The target is an ACT domain-containing protein from candidate division MSBL1, possibly one domain of it: MIIDRESYKMSETERVLNFSIEDTDQLVEIIKGLTKLNVDVEADSTPSSIKITLQGPEHKVRNSVQKIQKLVEESKN

The starting binder is an antibody Fv, numbered sequentially along each chain: VH: EVQLVQSGAEVKKPGESLKISCKGSGYSLTYSWIGWVRQMPGKGLEWMGIIYVGNSDTRYSPSFQGQVTISADKSISTAYLQWSSLKASDTAMYYCARVKGLTGSADFWGQGTLVTVSS VL: DIVMTQSPDSLAVSLGERATINCKSSQSLFSRHTLFNSLAWYQQKPGQPPKLLIYWADNRASGVPDRFSGSGSGTDFTLTISSLQAEDVAVYYCQQTLSSPLTFGQGTKVEIK

Computed backbone of the complex, before any changes:
């Protein structure tokens, strides 16, 4: 990760999402899907969870949250 | 579509100041990292630094720390690179690029600004 | 700083043949945060800005032809052009995207033999 996550605390439009993760395959699928979003995204994972930080215009962030929720649900075994 | 438009070529003398710009066209840079890359004549790419336009969080390569100033004006979707006192060794092509926070890769590049510094 | 070393410095390949460019980093590029290797490849044609080809070592950027592929992990990475075309004559750069400063390799010039 090339950019300090604390730099995003000052963004005008930021959303932080946390999800429980069942296995590594789910985690990889989610992270790869994040590359298709039209907002600035950072990800930080553990063996059992992922924290996703989004920054962008409110409507794009809201739309991206919906896409992420769908991606997480669809990646479940 | 993302386009980054840089200011025009510059011919300067050693000791002069200079500020060049990188403006988003058809895309607001407010939520973007913009990186600056130097390419000296006939040489490779050198990473200079990066700025998050929305809050001006700025990071420099150690080789360029204190040598240039990277700044931004989010109200006009523009990032800047500036020198207070140019040297002949600053002669180079300078690119700006949008850097994705997730991958760290530069997926869109400006056309470049050629800076020539000679006496 | 992470040092990126490319080999060879230049390469001449016949049209339709395979071109292989190597890139080695002074330390592992694996990111525990993303679970990917933080390595990008760029193409730069004369008089043009660089163009992103590959991110995360093996992911093609949008609009990049299938003949370009990336592979490798840790410290050793490869860009492969499976069937060289005339428009592929360029200088190719690897870049580590793991940690600032985001250093580039020195470049590899690819020419038609």
């Amino acid at each position: 990760m090339i950019i300090d996550r604390e730099s995003y605390k000052m963004s005008e439009t930021e959303r932080v999402l946390n999800f429980s993760i069942e296995d590594t395959d789910q985690l990889v699928e989610i992270i790869k899907g994040l590359t298709k979003l039209n907002v600035d995204v950072e990800a930080d994972s553990t063996p059992s969870s992922i924290k996703i930080t989004l920054q962008g215009p409110e409507h794009k962030v809201r739309n991206s949250v919906q896409k992420i929720q769908k991606l997480v649900e669809e990646s479940k075994n | 579509e993302v386009q980054l438009v840089q200011s025009g070529a510059e011919v300067k003398k050693p000791g002069e100041s200079l500020k060049i710009s990188c403006k988003g066209s058809g895309y607001s840079l407010t939520y973007s990292w913009i990186g600056w890359v130097r390419q000296m004549p006939g040489k490779g790419l050198e990473w200079m630094g990066i700025i998050y336009v929305g809050n001006s969080d700025t990071r420099y390569s150690p080789s360029f720390q204190g040598q240039v100033t990277i700044s931004a004006d989010k109200s006009i979707s523009t990032a800047y690179l500036q020198w207070s006192s140019l040297k002949a060794s600053d002669t180079a092509m300078y690119y700006c690029a949008r850097v994705k926070g997730l991958t760290g890769s530069a997926d869109f590049w400006g056309q470049g600004t050629l800076v020539t510094v000679s006496s | 700083d992470i040092v990126m070393t490319q080999s060879p410095d230049s390469l001449a390949v016949s049209l339709g043949e395979r071109a292989t460019i190597n890139c080695k980093s002074s330390q592992s590029l694996f990111s525990r945060h993303t679970l990917f290797n933080s390595l990008a490849w760029y193409q730069q044609k004369p008089g043009q800005p660089p163009k992103l080809l590959i991110y995360w070592a093996d992911n093609r950027a949008s609009g990049v032809p299938d003949r370009f592929s990336g592979s490798g992990s840790g410290t050793d990475f490869t860009l492969t052009i499976s069937s060289l075309q005339a428009e592929d004559v360029a200088v190719y750069y690897c870049q580590q995207t793991l940690s600032s400063p985001l250093t580039f390799g020195q470049g590899t010039k690819v020419e038609i033999k």

The site has two surfaces. A target helix presents L27, V28, I31, K32, L34 and T35. Beside it, a strand runs from D40 to S45 and carries the acidic D40, E42 and D44, with Q55, G56 and P57 nearby. At the start, the light chain covers much of the helix and reaches target D44 and S45, while the heavy chain meets the helix's end, target D40 and V41, and the Q55 region. All structures here, and all gains, losses or ties in binding, are computed rather than measured.

The first candidate combines heavy-chain L102->K and light-chain L98->A. In CDR-H3, L102 rests against target L34 and T35 and shares a backbone hydrogen bond with V41; L98, in CDR-L3, only grazes target M1 and I2. This variant is predicted to engage the target less strongly than the starting design, which remains the running best. It has no reliable placement. A charge on a largely nonpolar patch may be costly, though the two mutations cannot be separated.

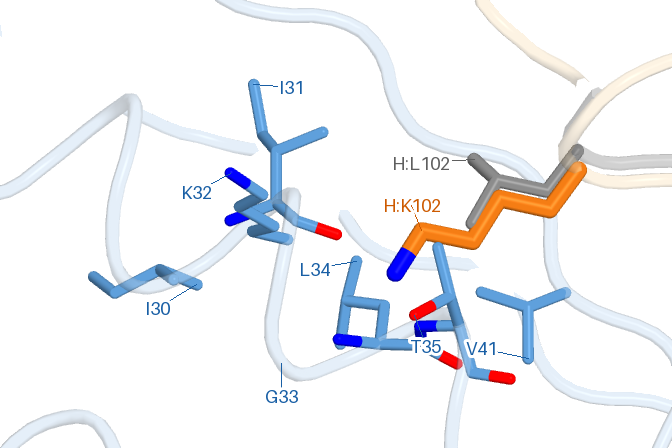
Heavy-chain L102->K, laid onto the earlier design's pose near target L34, T35 and V41, with the old side chain gray, the new one orange and target residues blue. Here and below, any dashes link polar atoms that lie close in one sampled model; the discussion ignores those that don't recur across predictions.

Next comes heavy-chain G101->R in CDR-H3, where the glycine backbone hydrogen-bonds to target D40. Think of this as a predicted upgrade to binding, and the new running best. Arginine lies against target D40 and E42 and forms salt bridges with both. Its long, positive side chain likely exploits acidic groups that glycine cannot pair with.

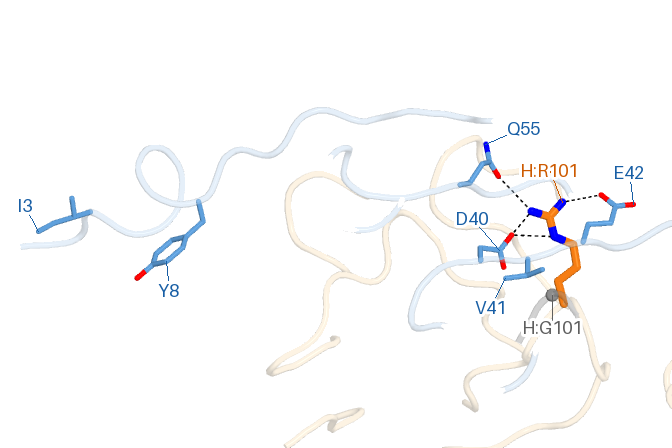
Heavy-chain G101->R with target D40, V41 and E42.

Heavy-chain R101->E reverses the charge in those salt bridges, alongside light-chain T34->E at a CDR-L1 residue that brushes target I31. The computed reading is probably a large loss in affinity. The binder's position becomes uncertain. Repulsion from target D40 and E42 is plausible, as is a penalty for charge beside I31.

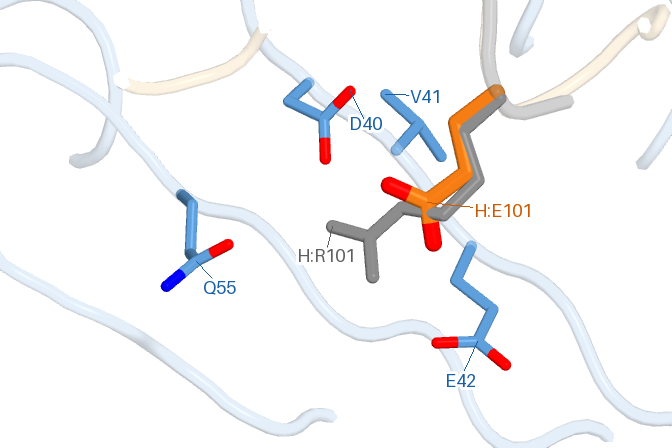
Heavy-chain R101->E, laid onto the earlier design's pose near target D40 and E42.

Light-chain F36->V alters a CDR-L1 ring that sits against target I31 and K32. When it is modeled, the complex is greatly destabilized relative to the running best, and no dependable arrangement emerges. Valine is still hydrophobic, so the missing ingredient is probably the ring's reach and broad face.

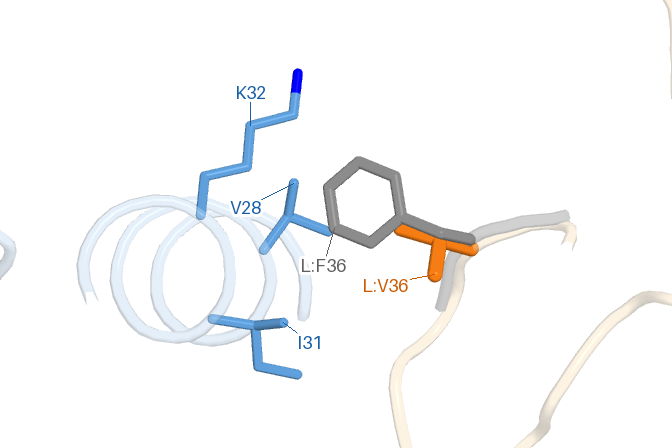
Light-chain F36->V with target V28, I31 and K32.

Heavy-chain Y52->F, at the CDR-H2 residue that hydrogen-bonds to target Q55, comes with heavy-chain L102->A, at the leucine against target L34 and T35. This variant is predicted to engage the target far less strongly than the running best. Its contacts cannot be assigned. One mutation removes a hydroxyl and the other removes nonpolar bulk; either could be responsible.

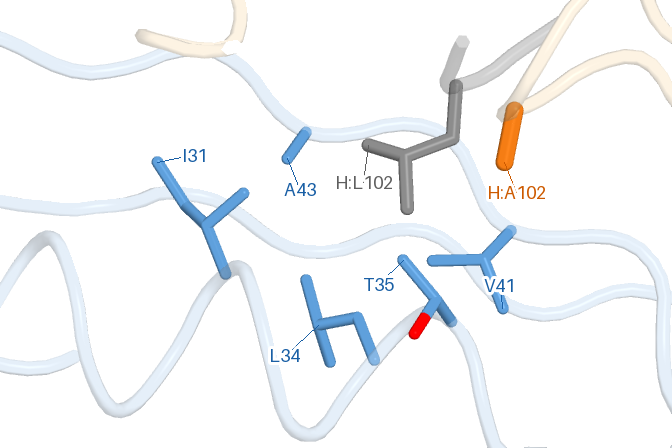
Heavy-chain L102->A with target L34, T35 and V41.

Light-chain Y55->T changes a framework residue that only skims target T35. Count it as a downgrade to predicted binding. Threonine makes no lasting target contact. So faint an original contact explains little; the tyrosine may also support neighboring binder loops.

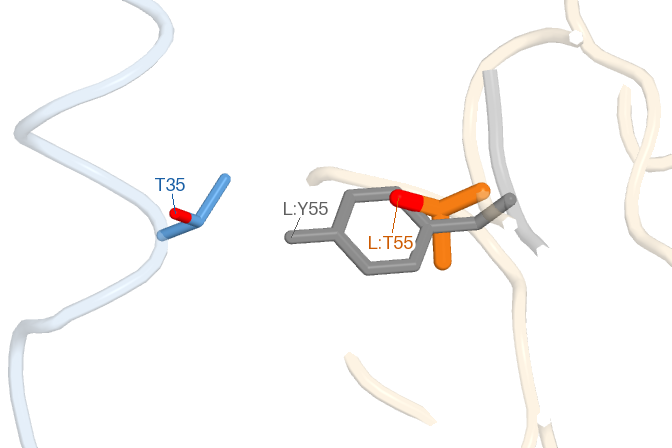
Light-chain Y55->T with target T35.

Light-chain F36->D returns to the ring on target I31 and K32. The prediction is probably a steep drop in affinity, with no settled binding mode. Aspartate could in principle pair with the lysine, but, like valine, it lacks the large nonpolar surface this spot seems to need.

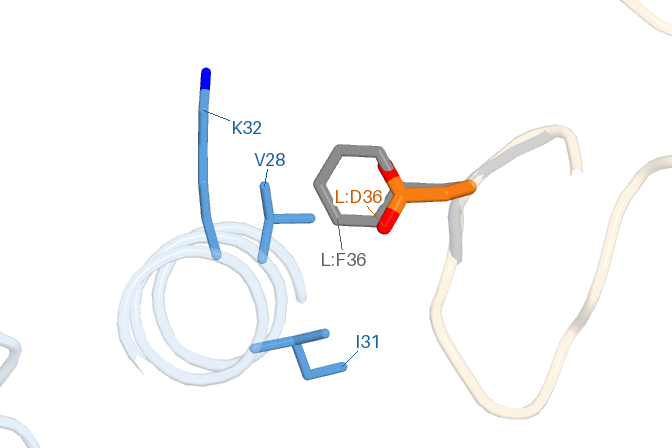
Light-chain F36->D, laid onto the earlier design's pose near target V28, I31 and K32.

The next candidate pairs heavy-chain Y52->D with light-chain R32->G. Y52 hydrogen-bonds to target Q55, and R32, in CDR-L1, has a backbone hydrogen bond with target S45. The modeled complex is much less stable than the running best, and its geometry is unresolved. Aspartate may be too short to reach Q55, and glycine may loosen the light-chain loop.

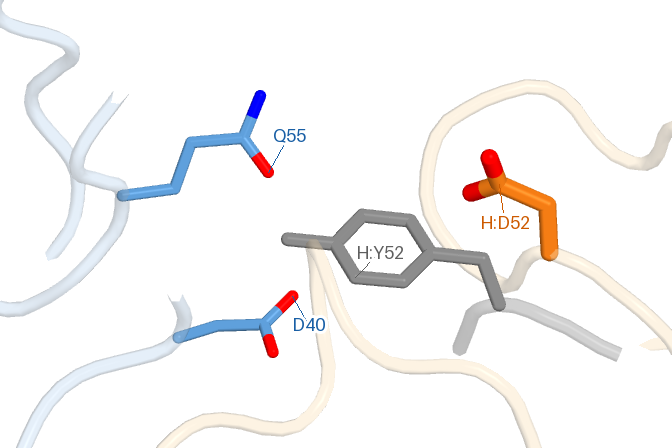
Heavy-chain Y52->D with target D40 and Q55.

Heavy-chain K100->W changes a CDR-H3 residue that grazes target L37, while light-chain W56->L replaces a CDR-L2 ring lying on target I31 and T35. This variant is expected to engage the target much more weakly than the running best. It cannot be placed reliably. Crowding in the first loop or lost coverage of the helix could each contribute.

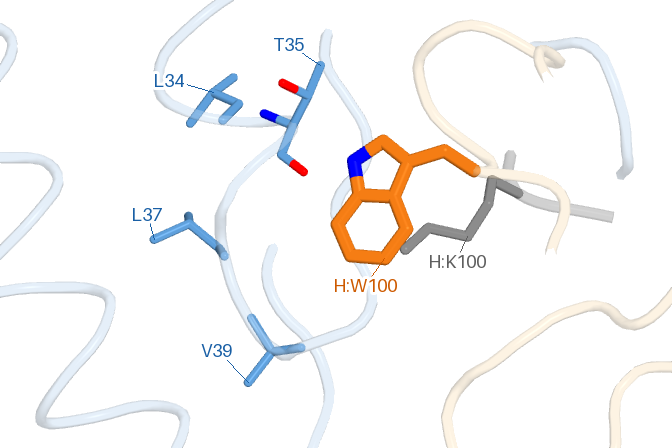
Heavy-chain K100->W with target L34, T35 and L37.

Heavy-chain Y31->Q and Y52->H replace two tyrosines. In the running best, Y31 of CDR-H1 lies against target E12, G56 and P57, and Y52 bonds to target Q55. Think of the pair as a major predicted downgrade, leaving no clear interface. Both replacements can hydrogen-bond, but perhaps without tyrosine's shape and reach.

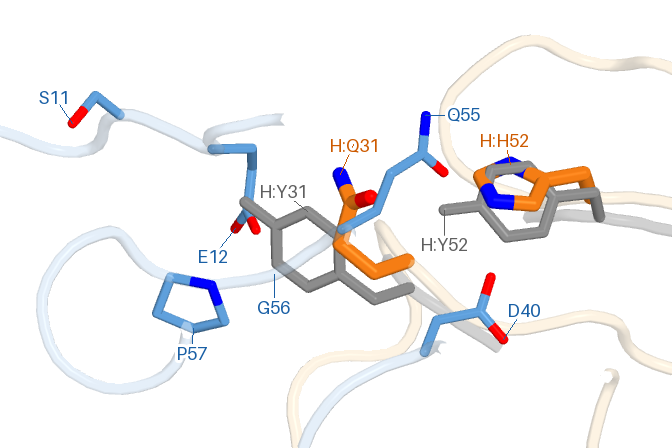
Heavy-chain Y31->Q and Y52->H with target E12, Q55, G56 and P57.

Heavy-chain Y31->L alters the contact with target E12, G56 and P57 by itself. The computed verdict is probably a large loss in affinity. The docking is uncertain. Glycine and proline offer a surface well suited to a flat ring, which branched leucine may fit poorly.

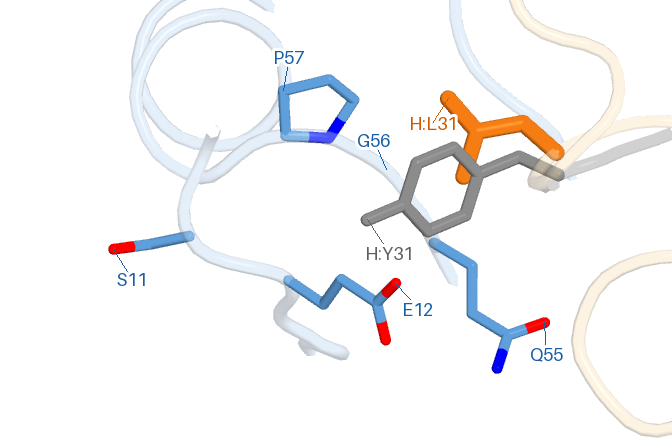
Heavy-chain Y31->L, laid onto the earlier design's pose near target E12, G56 and P57.

Light-chain Y55->L revisits the framework residue skimming target T35. When it is modeled, the complex is destabilized compared with the running best. Leucine holds no steady contact. Light-chain F36 gains target V28 and light-chain W56 gains target K32, but light-chain R32 loses its backbone bond to target S45. These shifts suggest that the tyrosine helps position the light-chain loops, a job neither leucine nor threonine seems to do as well.

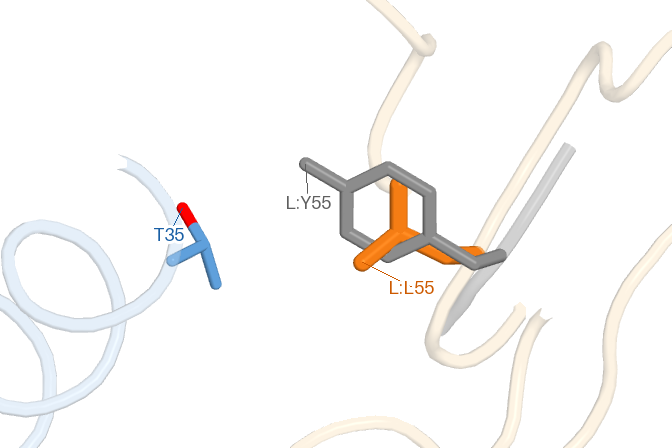
Light-chain Y55->L with target T35.

Heavy-chain Y31->S puts a small hydroxyl side chain in place of the ring on target E12, G56 and P57. This variant is predicted to engage the target far less strongly than the running best, with no trustworthy placement. Together with the leucine result, this points to the ring as the useful part of tyrosine.

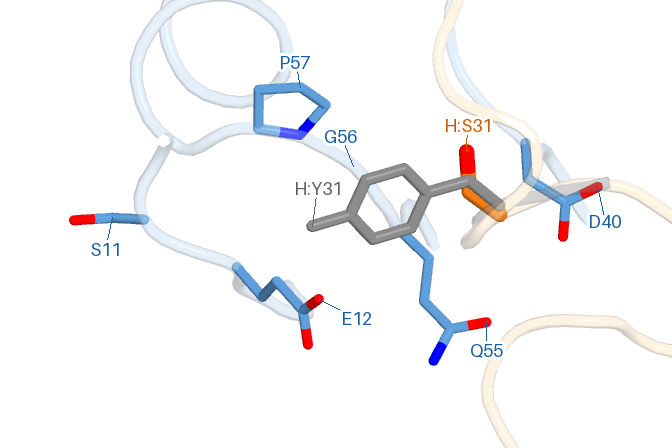
Heavy-chain Y31->S, laid onto the earlier design's pose near target E12, G56 and P57.

Heavy-chain Y31->F changes that same contact, together with light-chain N59->Q at a CDR-L2 residue that hydrogen-bonds to target K32. Take this pair as an upgrade to predicted binding; both mutations join the running best. F31 lies against target Q55, G56 and P57, Q59 only brushes target K32, and light-chain L35 gains contact with target I31. Keeping the ring while shedding its hydroxyl may improve the fit, but neither mutation can claim the gain alone.

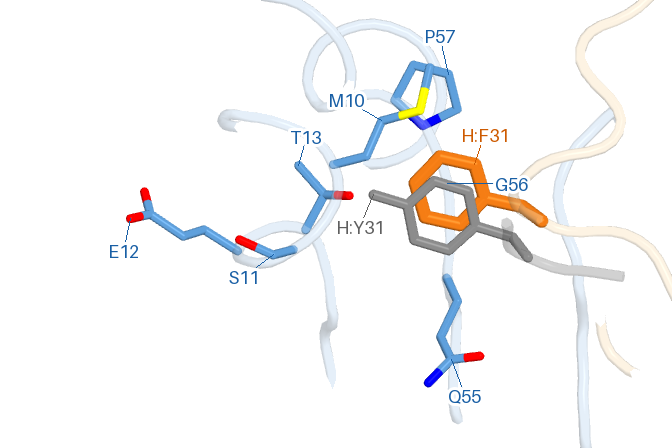
Heavy-chain Y31->F with target E12, Q55, G56 and P57.

Heavy-chain L102->H replaces the leucine now against target L34, T35 and V41, and light-chain Q59->D changes the residue brushing target K32. The modeled result is probably a severe loss in affinity. The binder's orientation is unclear. Polar histidine may suit the leucine's niche poorly, although aspartate could share the blame.

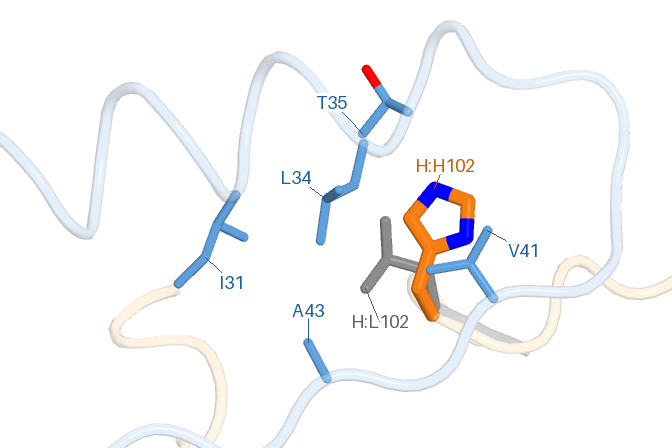
Heavy-chain L102->H, laid onto the earlier design's pose near target L34, T35 and V41.

Light-chain F36->Y adds a hydroxyl to the ring now on target V28, I31 and K32, and light-chain Y55->S shrinks the residue skimming target T35. In the model, the complex is strongly destabilized relative to the running best and has no definite arrangement. Since other replacements of Y55 are unfavorable by themselves, the added hydroxyl is not necessarily the cause.

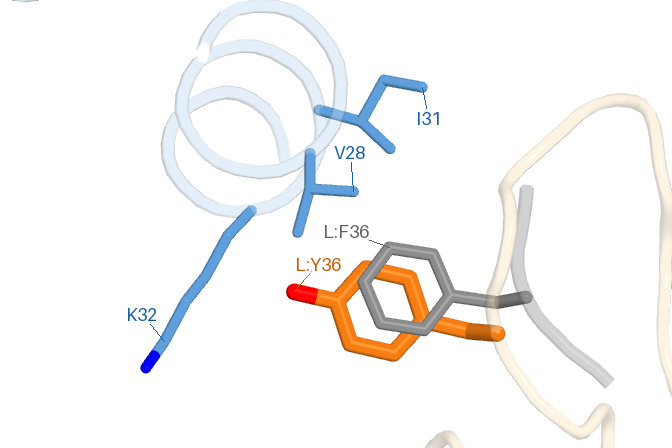
Light-chain F36->Y with target V28, I31 and K32.

Heavy-chain T30->S, at a CDR-H1 residue with no lasting target contact, accompanies light-chain T34->V, which brushes target I31. This variant is predicted to engage the target far more strongly than the running best, and takes its place. S30 still makes no steady contact, while V34 lightly touches target I31 and A43. Trading a hydroxyl for a methyl should suit those nonpolar neighbors, but such light contacts do not explain the size of the gain, and either mutation may contribute.

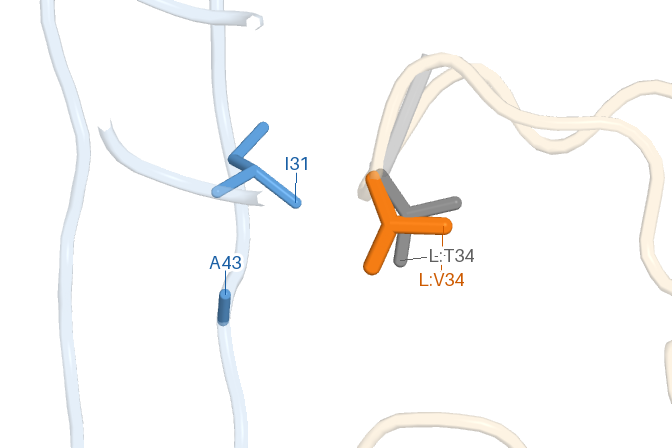
Light-chain T34->V with target I31 and A43.

Heavy-chain F31->Y restores tyrosine at a position now against target T13, Q55, G56 and P57, while light-chain F36->H changes the ring on target V28, I31 and K32. Think of this as a large downgrade to predicted binding, with no reliable interface. Tyrosine is tolerated in earlier designs, so suspicion falls more on the smaller, polar histidine, though it is not tested alone.

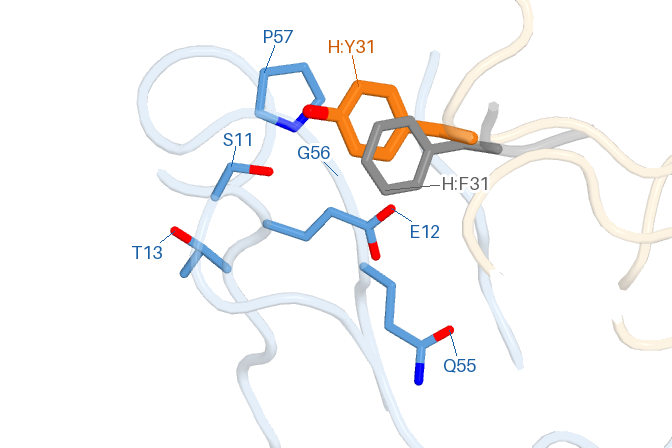
Heavy-chain F31->Y with target T13, Q55, G56 and P57.

The best design overall carries heavy-chain T30->S, Y31->F and G101->R with light-chain T34->V and N59->Q. It is predicted to bind far better than the start, with a confidently modeled interface.

Its sequence is: VH: EVQLVQSGAEVKKPGESLKISCKGSGYSLSFSWIGWVRQMPGKGLEWMGIIYVGNSDTRYSPSFQGQVTISADKSISTAYLQWSSLKASDTAMYYCARVKRLTGSADFWGQGTLVTVSS VL: DIVMTQSPDSLAVSLGERATINCKSSQSLFSRHVLFNSLAWYQQKPGQPPKLLIYWADQRASGVPDRFSGSGSGTDFTLTISSLQAEDVAVYYCQQTLSSPLTFGQGTKVEIK

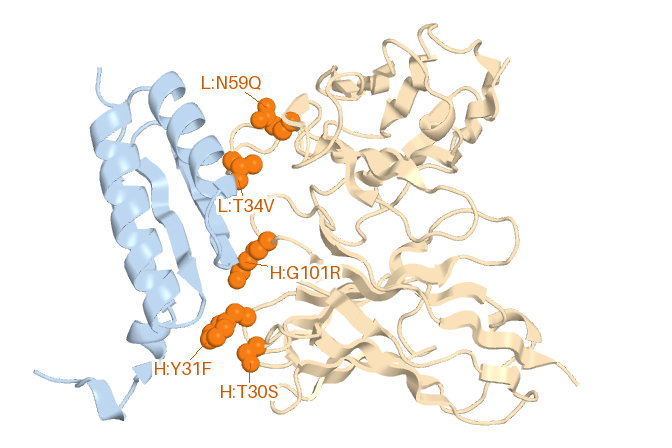
The whole final complex, with the target pale blue, the binder pale orange and side chains that differ from the start as orange spheres.

For this target, the predictions favor broad nonpolar coverage of the helix around I31, supplied by light-chain L35, F36 and W56, with heavy-chain L102 against target L34, T35 and V41. Along the strand they favor a long positive side chain, heavy-chain R101, at target D40 and E42, while light-chain R32 and H33 hydrogen-bond to target S45 and H33 also to D44. They favor an aromatic ring at heavy-chain 31 over target G56 and P57, and tyrosine at light-chain 55 despite its faint contact.

The clearest things to avoid are small or non-aromatic replacements at heavy-chain 31 and light-chain 36 and 55. Evidence from paired mutations also argues, less firmly, for keeping heavy-chain Y52 at target Q55, heavy-chain L102 and light-chain W56, for valine at light-chain 34, and against negative charge facing the acidic strand.